Student: The site we are looking at is awkward. Greasy helix residues M50, F51, V54, L84 and F88 lie among the positive charges of K48, K52, K73, K83 and R87, with acidic E55 and E80 close by and exposed backbone in the loop at G47, K48 and A49. A binder has to bury the grease, respect the charges and satisfy that backbone. The target is a topoisomerase from Archaea, perhaps one domain of it: MFEDWDEWIRSLKKDSKEKLILVEGKKDKKALTMLGIRPEAIITLKGKAMFKIVEEIVDYGKECIILFDLDKKGKELYAEISKLLRRFGIKVDNRYRNFLFKTKLRQIEGILHYLKTIEA
The binder is a nanobody, and its starting sequence is: EVQLVESGGGLVQPGGSLRLSCAASGFTISSYAMAWFRQAPGKEREFVAESSKHLPPLYGASVVGRFTMSRDDSKNTVYLQMNSLRAEDTAVYYCAAASYSSDDPGYSYWGQGTLVTVSS

Here is the predicted structure of the unmutated complex.
């Protein structure tokens, strides 16, 4: 379990070397990249056919971190994608998502702004 | 000219069945992943099913076990068999196509839709 945002960010940077990070769209990917996460580890879902998403994940063959928005739509998408990944034997690391539920952040694309507001 | 034309929609009672067809022209479906989506009034478009050459069929969580997608390459047509229909299945159903070889990872072609109404 992560104790604070500094640990969460450091661990995510480290894990991005061995795990894929799934996000909904380009703005989410940009926000994580600006935090220093390798863009090569980040796969976006929006605008892609389902077979393309599954192929990108399965071809890579690594454990996944899923960082979707925490609203109703994001929870439904998480359930759908987690089920698909399970069918193909891909493990999901839930620690990063579980930490976000303990915070007030609900939209991944807003993470940089959110962090600035709590740093004061 | 590329076209996807859906047919087979209509009014059906709860618990009933319908079979939708999507006839493609202007391209050969063997080179494409074919998918069904649906959109209820006031809702976002929802993924229903996808057939592609390298993966088992994919289904949305709300329809798995009740809907079956199939394709007939000789007729350049895909089908959606919908069983055990419920009121929440009421929607306009769209056929979509995504090329295996395109630089664009999304669905390039969409049909105009066919209305399915599930009502007593």
């Amino acid at each position: 379990m992560f104790e604070d945002w500094d640990e969460w960010i450091r661990s995510l940077k480290k894990d991005s070397k061995e795990k894929l990070i799934l996000v909904e769209g380009k703005k989410d990917k940009k926000a994580l990249t600006m935090l220093g996460i390798r863009p090569e580890a980040i796969i976006t879902l929006k605008g892609k056919a389902m077979f393309k998403i599954v192929e990108e994940i399965v071809d890579y063959g690594k454990e996944c971190i899923i960082l979707f928005d925490l609203d109703k739509k994001g929870k439904e998408l998480y359930a759908e994608i987690s089920k698909l990944l399970r069918r193909f034997g891909i493990k999901v690391d839930n620690r990063y998502r579980n930490f976000l539920f303990k915070t007030k952040l609900r939209q991944i694309e807003g993470i940089l702004h959110y962090l600035k507001t709590i740093e004061a | 000219e590329v076209q996807l034309v859906e047919s087979g929609g209509g009014l059906v009672q709860p618990g009933g069945s319908l079979r939708l067809s999507c006839a493609a022209s202007g391209f050969t479906i063997s080179s494409y992943a074919m998918a069904w989506f649906r959109q209820a009034p006031g809702k976002e478009r929802e993924f229903v099913a996808e057939s592609s050459k390298h993966l088992p069929p994919l289904y949305g969580a709300s329809v798995v076990g009740r809907f079956t997608m199939s394709r007939d390459d000789s007729k350049n047509t895909v089908y959606l068999q919908m069983n055990s229909l419920r009121a929440e299945d009421t929607a306009v159903y769209y056929c979509a196509a995504a090329s295996y070889s395109s630089d664009d990872p999304g669905y390039s072609y969409w049909g105009q839709g066919t209305l399915v109404t599930v009502s007593s």

Tutor: Both chains are numbered sequentially from their first residue. The structures and binding effects we discuss are all computed from structural models; none has been measured. The starting nanobody is our first reference, and a design replaces it only by scoring above it.

Student: Then begin with CDR2. What does E50L do, trading an acid for a greasy side chain?

Tutor: It scores far below the reference, a much poorer predicted binder. In the reference, the binder's E50 packs on the target's M50 and F51 and its side chain hydrogen-bonds to their backbone. With L50 the model finds no reliable placement. Leucine has no polar group to replace that bond, which probably matters here. The reference stays.

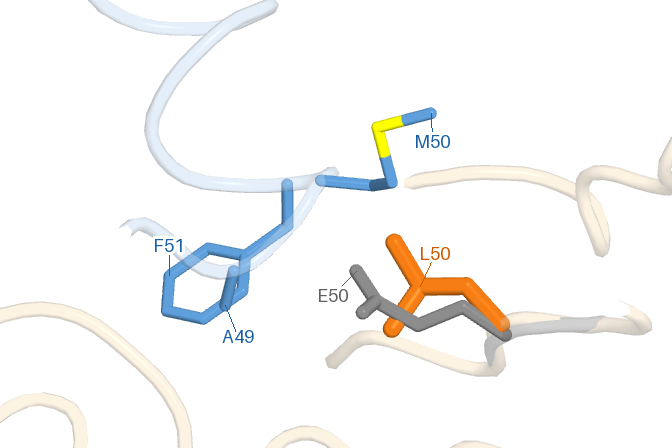
Close-up of E50L, old side chain gray, new one orange and target residues A49, M50 and F51 blue, with the variant laid onto the earlier pose. In every panel, a dashed line is a polar contact in that particular model; some don't hold up in repeat predictions, and the text doesn't count them.

Student: In CDR3, what about Y107N, a small polar side chain for a large aromatic one?

Tutor: This design also falls far below the reference in the predictions. Y107 packs on the target's A49, and its side chain hydrogen-bonds to the backbone of M50. N107 leaves the model without a dependable pose. Asparagine is polar but lacks the ring, so lost aromatic surface is a likely reason. The reference is unchanged.

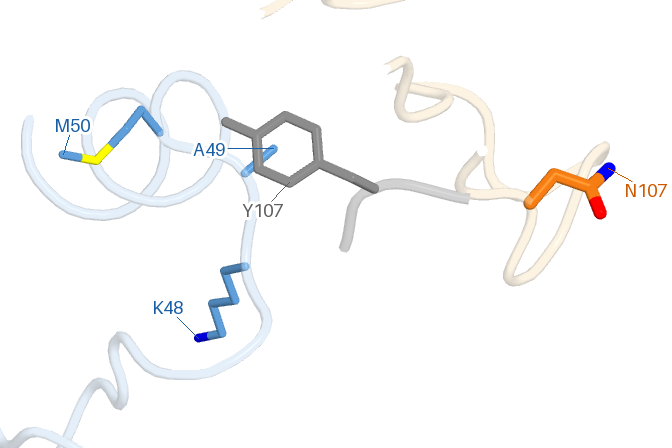
Close-up of Y107N laid onto the earlier pose, with target residues K48, A49 and M50.

Student: Nearby is P105Q, which swaps a rigid, nonpolar residue for a longer polar one. How does it fare?

Tutor: It scores above the reference and is carried forward as the new one. Q105 still packs on the target's K48 and keeps the backbone-to-backbone hydrogen bond with A49, though P105's packing on K52 is gone. Elsewhere, the binder's L55 now packs on E55 and L58 on F51, while E46 sits near E80, a like charge. These shifts don't clearly account for the predicted gain.

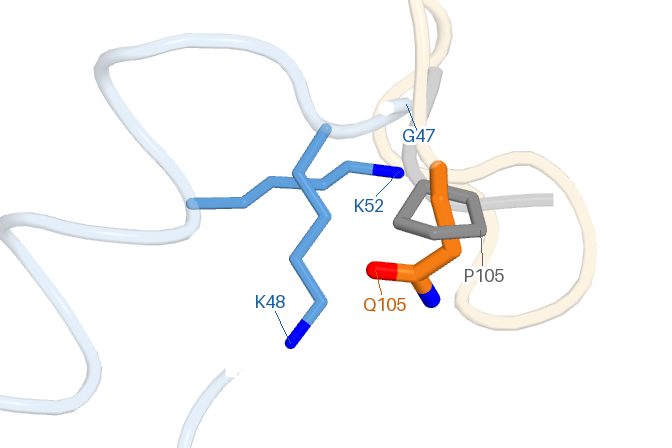
Close-up of P105Q with target residues G47, K48 and K52.

Student: With Q105 in place, what does Y59I do at the end of CDR2?

Tutor: It is a better predicted binder, so I59 joins Q105 in the reference. The one listed contact at this position is a hydrogen bond from the binder's own backbone to the target's R87, and it survives the change. The tyrosine side chain has no listed contact to lose, which may be why the swap is tolerated. Why it improves the score, the contacts don't say.

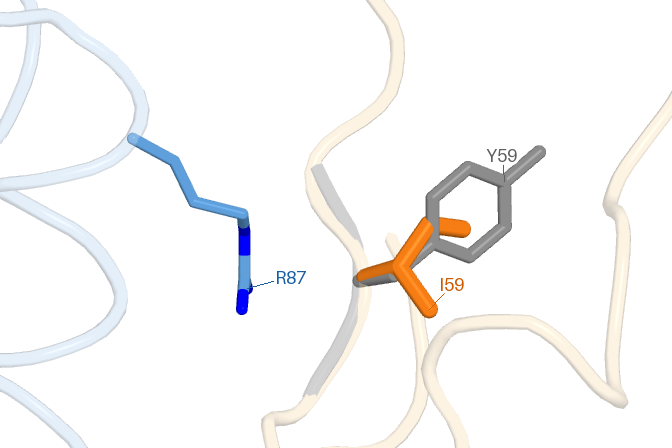
Close-up of Y59I with target residue R87.

Student: Next come two CDR2 substitutions together, H54R and L58I. What happens?

Tutor: The pair scores above the reference, and both are kept. I58 packs on the same five target residues as L58 did: M50, F51, V54, L84 and F88. That fits one greasy side chain replacing another of equal size. R54, like H54, only grazes E55. Around them, the binder's F47 gains packing on L84, L55 on F88 and A61 on E80. Since the substitutions arrive together, neither can claim the predicted gain.

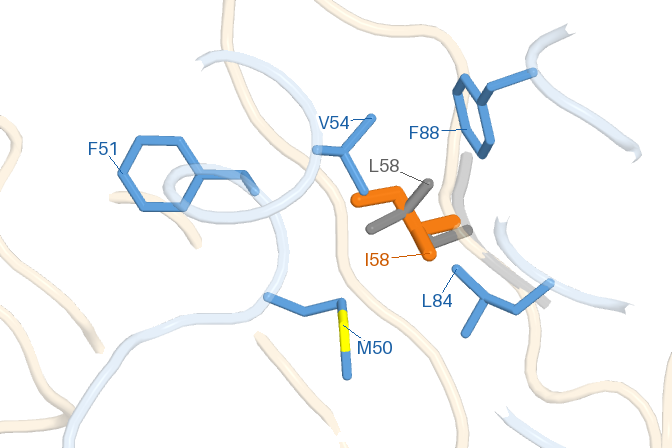
Close-up of L58I with target residues M50, F51, V54, L84 and F88.

Student: Suppose position 58 becomes aromatic, with I58Y, alongside A98I in CDR3?

Tutor: The double substitution scores far below the reference, which stands. Y58 keeps M50 and L84 and gains packing and a hydrogen bond to the target's E80, but gives up F51, V54 and F88. I98 now packs on F51, where A98 made only slight contact with A49 and F51. The whole pose moves, and the binder's E44 loses its packing and salt bridge with K73. Tyrosine's bulk and polarity may suit the greasy pocket poorly, though A98I could share the blame.

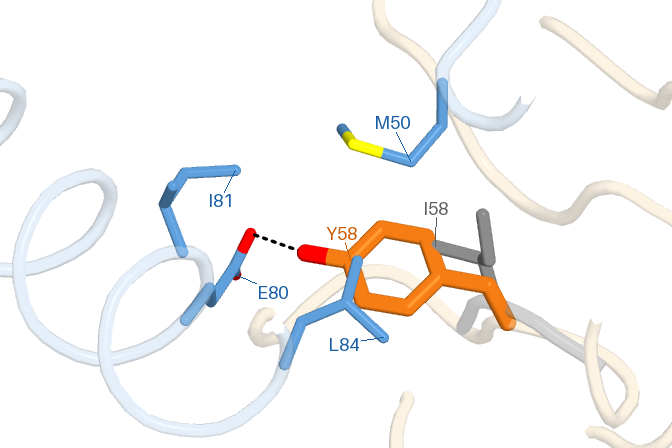
Close-up of I58Y with target residues M50, E80, I81 and L84, the old binder laid onto the new pose.

Student: And I58Y paired instead with L55M, which keeps position 55 greasy but makes it more flexible?

Tutor: Again the prediction is far below the reference. M55 packs on the target's M50, F51, V54, L84 and F88, giving up E55 from L55's set. Y58 again touches M50, E80 and L84 and misses F51, V54 and F88. E44 trades its salt bridge with K73 for one with K46. Both pairs containing I58Y do badly, which makes Y58 a suspect, but neither tests it alone.

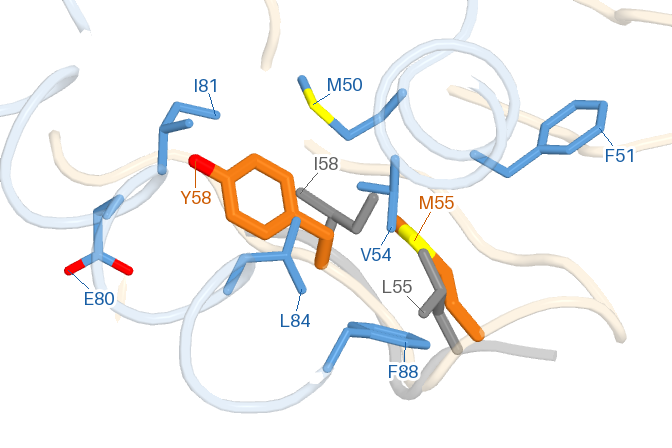
Close-up of L55M and I58Y with target residues M50, F51, V54, E80, I81, L84 and F88, the old binder laid onto the new pose.

Student: Back to position 50. Arginine can form hydrogen bonds, so how does E50R do?

Tutor: Far below the reference, as a predicted binder. In the current reference E50 packs on the target's M50 and F51 and its side chain hydrogen-bonds to the backbone of F51. R50 yields no trustworthy pose. Arginine is polar but positive, so the ability to hydrogen-bond is apparently not enough; the acid's negative charge probably matters too. The reference holds.

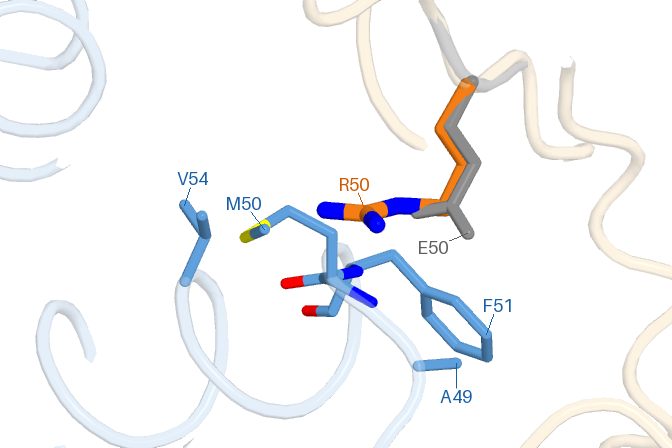
Close-up of E50R laid onto the earlier pose, with target residues A49, M50, F51 and V54.

Student: S52W puts the largest side chain where a very small one sits. Does the extra aromatic surface pay?

Tutor: No, it scores far below the reference. S52 packs on the target's F51, and one might expect tryptophan to cover more of that ring. Instead, the model cannot settle on a placement for W52. The side chain is probably too big for the space between the two chains. The reference remains as it was.

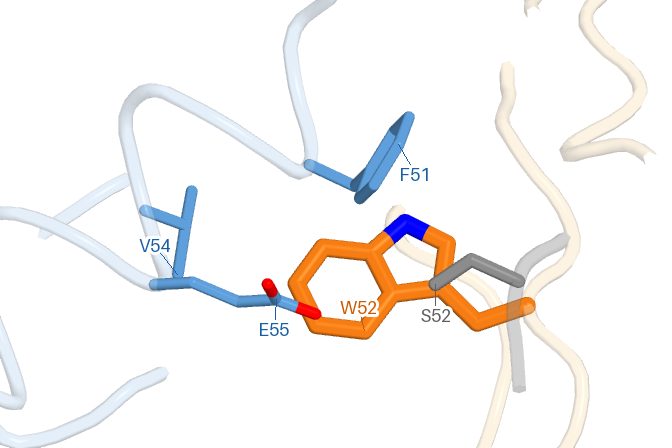
Close-up of S52W laid onto the earlier pose, with target residues F51, V54 and E55.

Student: What about G106L in CDR3, which gives a side chain to a residue that has none?

Tutor: This is a far poorer predicted binder than the reference. G106 makes a backbone-to-backbone hydrogen bond with the target's G47; L106 packs on G47 but loses that bond. Q105 gains packing on K52, while E44's packing on K73, F47's on L84 and the S99 backbone bond to K52 all disappear. Leucine's added bulk likely interferes with the close backbone pairing.

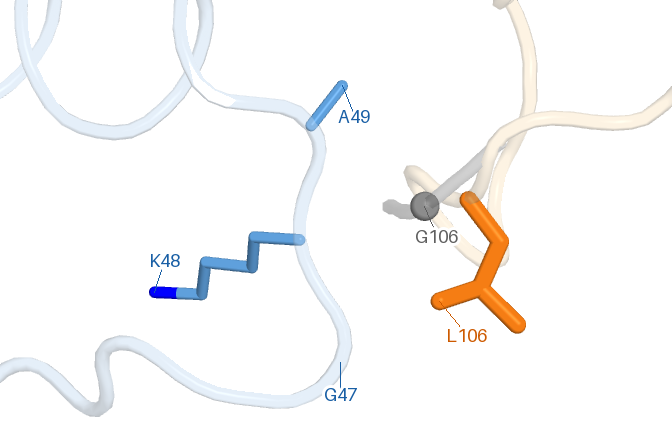
Close-up of G106L with target residues G47, K48 and A49.

Student: With lysines nearby, does a negative charge help at position 105, as in Q105E?

Tutor: It makes practically no difference: the design scores level with the reference, which is kept. E105 packs on the target's K48 and holds the backbone pairing with A49, just as Q105 does. Opposite charges attract, yet no salt bridge appears in the model, which fits the flat result.

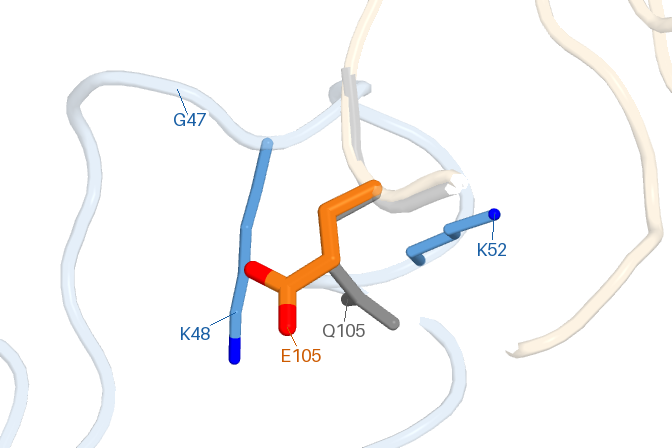
Close-up of Q105E with target residues G47, K48 and K52.

Student: If Y107 needs its greasy surface, would Y107L do?

Tutor: It scores far below the reference. Y107 packs on the target's A49 and reaches the backbone of M50 with a side-chain hydrogen bond. L107 has neither a ring nor a polar group, and no convincing pose emerges. Grease alone doesn't seem to replace tyrosine here.

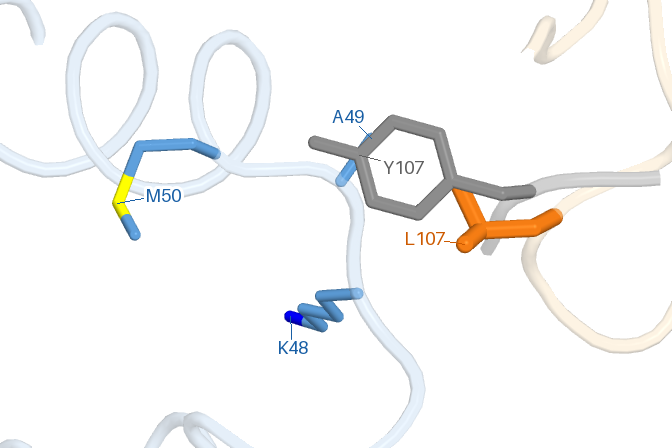
Close-up of Y107L laid onto the earlier pose, with target residues K48, A49 and M50.

Student: Q105P restores the starting residue, now among the newer substitutions. Does that undo the earlier gain?

Tutor: Not noticeably: it is predicted to match the reference, and Q105 stays. P105 keeps both the packing on the target's K48 and the backbone bond with A49. So the advantage glutamine shows in the starting sequence doesn't reappear in this one. Position 105 looks tolerant as long as those two contacts hold.

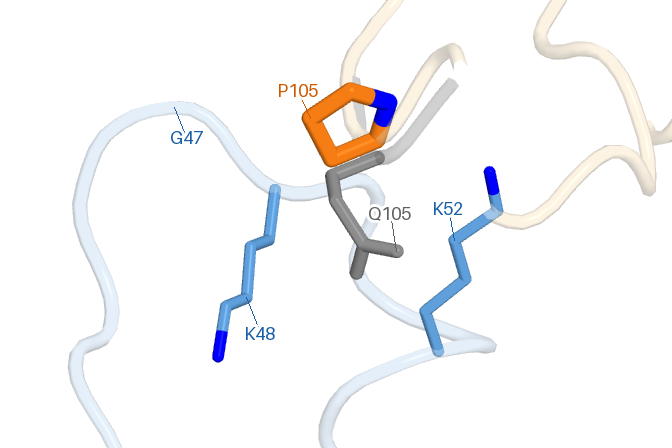
Close-up of Q105P with target residues G47, K48 and K52.

Student: R54 makes only slight contact. Is R54P harmless, then?

Tutor: Far from it; the design scores well below the reference by a large margin. P54 loses the faint contact with the target's E55, and losses spread further: E44's packing on K73, F47's on L84 and E50's on F51. S102 gains a backbone hydrogen bond to K52. So small a direct contact can't explain so large a predicted drop; a disturbance of the surrounding loop is possible but unproven.

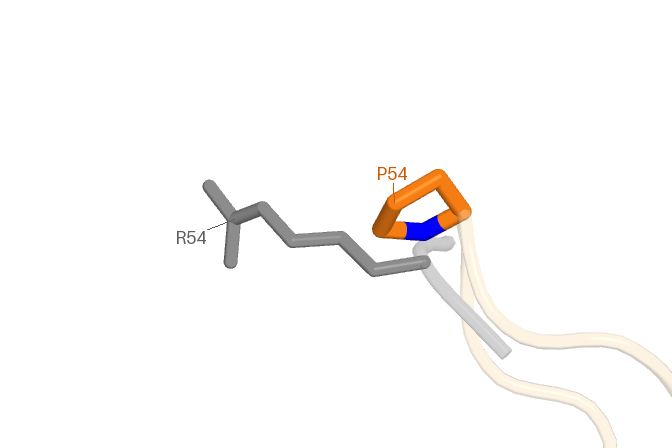
Close-up of R54P, the old binder laid onto the new pose, with no target residue close enough to be drawn.

Student: Y107F keeps the ring and removes only the hydroxyl. What does that show?

Tutor: That the hydroxyl appears to matter greatly, because this design too scores far below the reference. Y107 uses its side chain to hydrogen-bond with the backbone of the target's M50, and phenylalanine cannot. F107 ends without a reliable pose, even though its ring could still pack. Together with N107 and L107, this suggests that ring and hydroxyl are both needed.

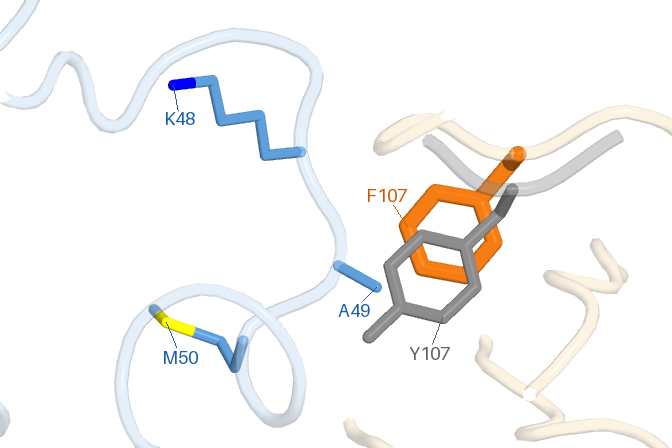
Close-up of Y107F with target residues K48, A49 and M50.

Student: L55M returns, this time with Y107L. Can we learn about methionine from that?

Tutor: Very little. The pair scores far below the reference, but Y107L alone already does the same. L55 packs on the target's F51, V54, E55 and F88; in this design neither M55 nor L107 has a dependable placement. The role of L55M stays open, and the reference is retained.

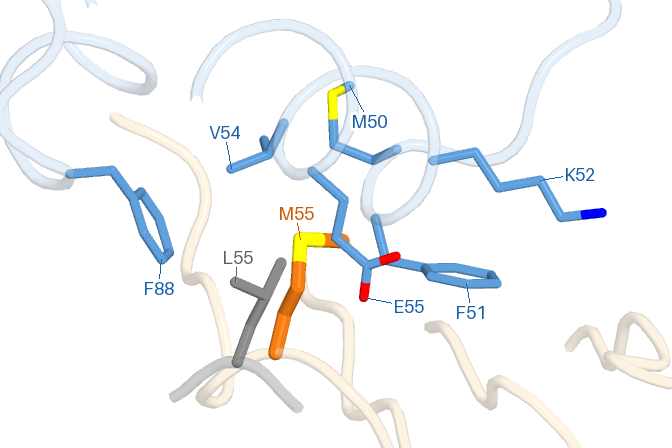
Close-up of L55M laid onto the earlier pose, with target residues M50, F51, K52, V54, E55 and F88.

Student: I58T tests position 58 alone, with a smaller and more polar side chain. The result?

Tutor: A far poorer predicted binder than the reference. I58 packs on M50, F51, V54, L84 and F88, whereas T58 keeps only L84, and the binder's F47 loses its own packing on L84. Threonine offers less greasy surface to cover this patch, the likely reason for the drop.

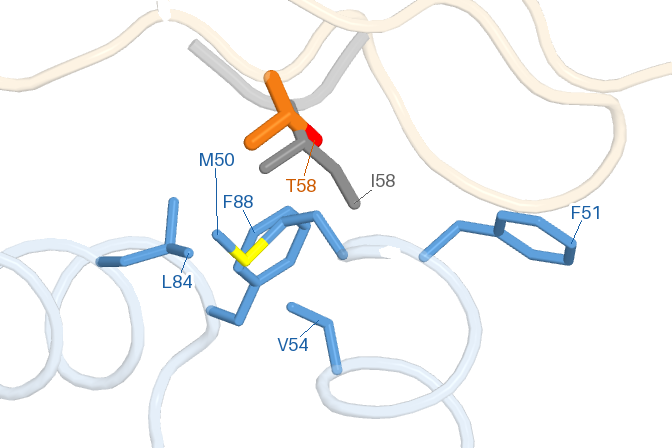
Close-up of I58T with target residues M50, F51, V54, L84 and F88.

Student: Then L55F with G106R, an aromatic in CDR2 and a long positive side chain in CDR3?

Tutor: The pair scores far below the reference. F55 keeps all of L55's partners: F51, V54, E55 and F88. R106, however, merely brushes G47 and loses the backbone pairing, as L106 does. E44's packing on K73 and F47's on L84 go as well. Bulk at 106 is a plausible culprit, but L55F is never tested alone, so its share is unknown.

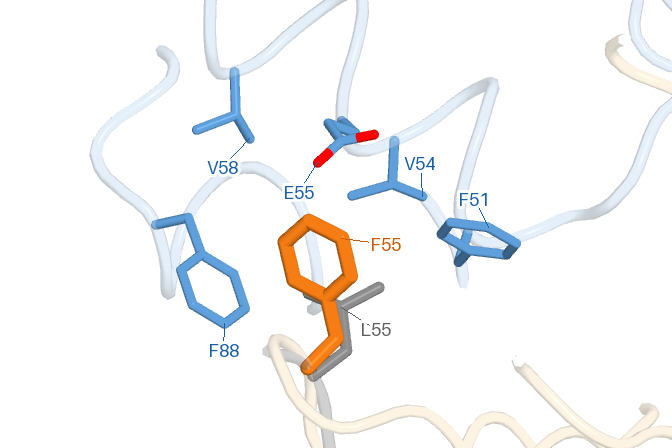
Close-up of L55F with target residues F51, V54, E55, V58 and F88, the old binder laid onto the new pose.

Student: One more idea for position 50: E50H, polar and closer in size to glutamate than arginine is?

Tutor: It, too, scores far below the reference. E50's packing on M50 and F51 and its side-chain bond to the backbone of F51 have no reliable counterpart with H50. Histidine can hydrogen-bond but lacks glutamate's full negative charge. Leucine, arginine and histidine all fail in the predictions, so the acid itself seems to be what counts.

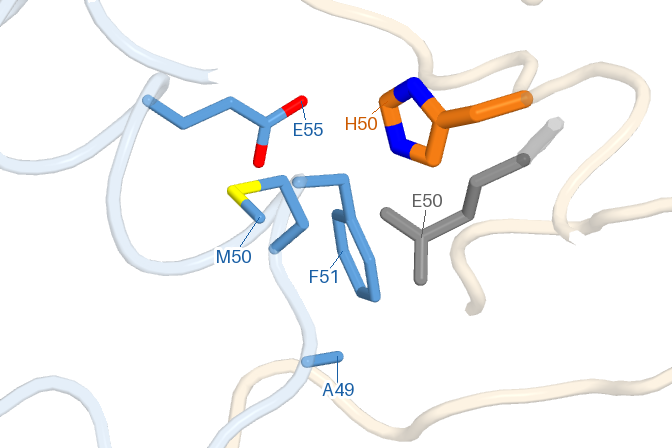
Close-up of E50H with target residues A49, M50, F51 and E55.

Student: So which design stands at the end, and how does it compare with the start?

Tutor: The best is the one carrying P105Q, Y59I, H54R and L58I, and it scores far above the starting nanobody in the predictions. Its sequence is: EVQLVESGGGLVQPGGSLRLSCAASGFTISSYAMAWFRQAPGKEREFVAESSKRLPPIIGASVVGRFTMSRDDSKNTVYLQMNSLRAEDTAVYYCAAASYSSDDQGYSYWGQGTLVTVSS

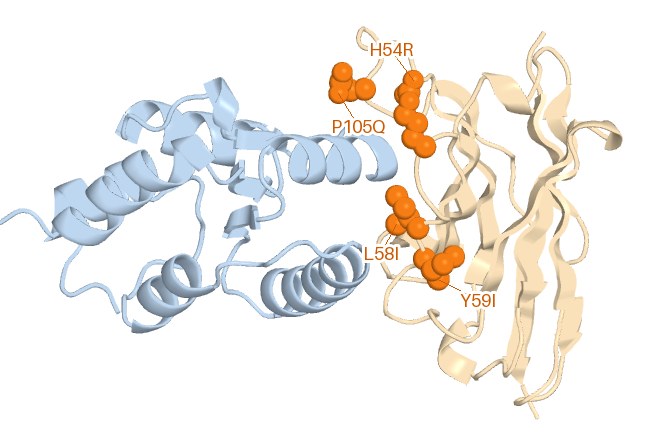
The whole final complex, target pale blue and binder pale orange, with the side chains that differ from the start as orange spheres.

Student: What, then, does this target want from a binder?

Tutor: The predictions favor an acid at 50, where glutamate meets the backbone beside M50 and F51, and a tyrosine at 107, with both ring and hydroxyl. They favor a branched greasy side chain at 58, leucine or isoleucine, over the target's M50, F51, V54, L84 and F88; threonine loses most of that cover, and tyrosine does poorly in both pairs that include it. Position 52 should stay small, since tryptophan fares badly. Glycine is favored at 106, where leucine alone costs the pairing with G47, and arginine loses it too, though only in a pair.

Student: And the more forgiving positions?

Tutor: At 105, proline, glutamine and glutamate score alike in the later sequence, all keeping K48 and the backbone of A49. Isoleucine is favored over tyrosine at 59, for reasons the contacts leave unclear. At 54, arginine is acceptable, its own benefit untangled from L58I's, but proline is best avoided. Leucine at 55 covers F51, V54 and F88 well; methionine and phenylalanine appear only in failing pairs, so neither is settled. Finally, E44's salt bridge with K73 is worth preserving as a sensible match of charges, though no substitution tests it directly.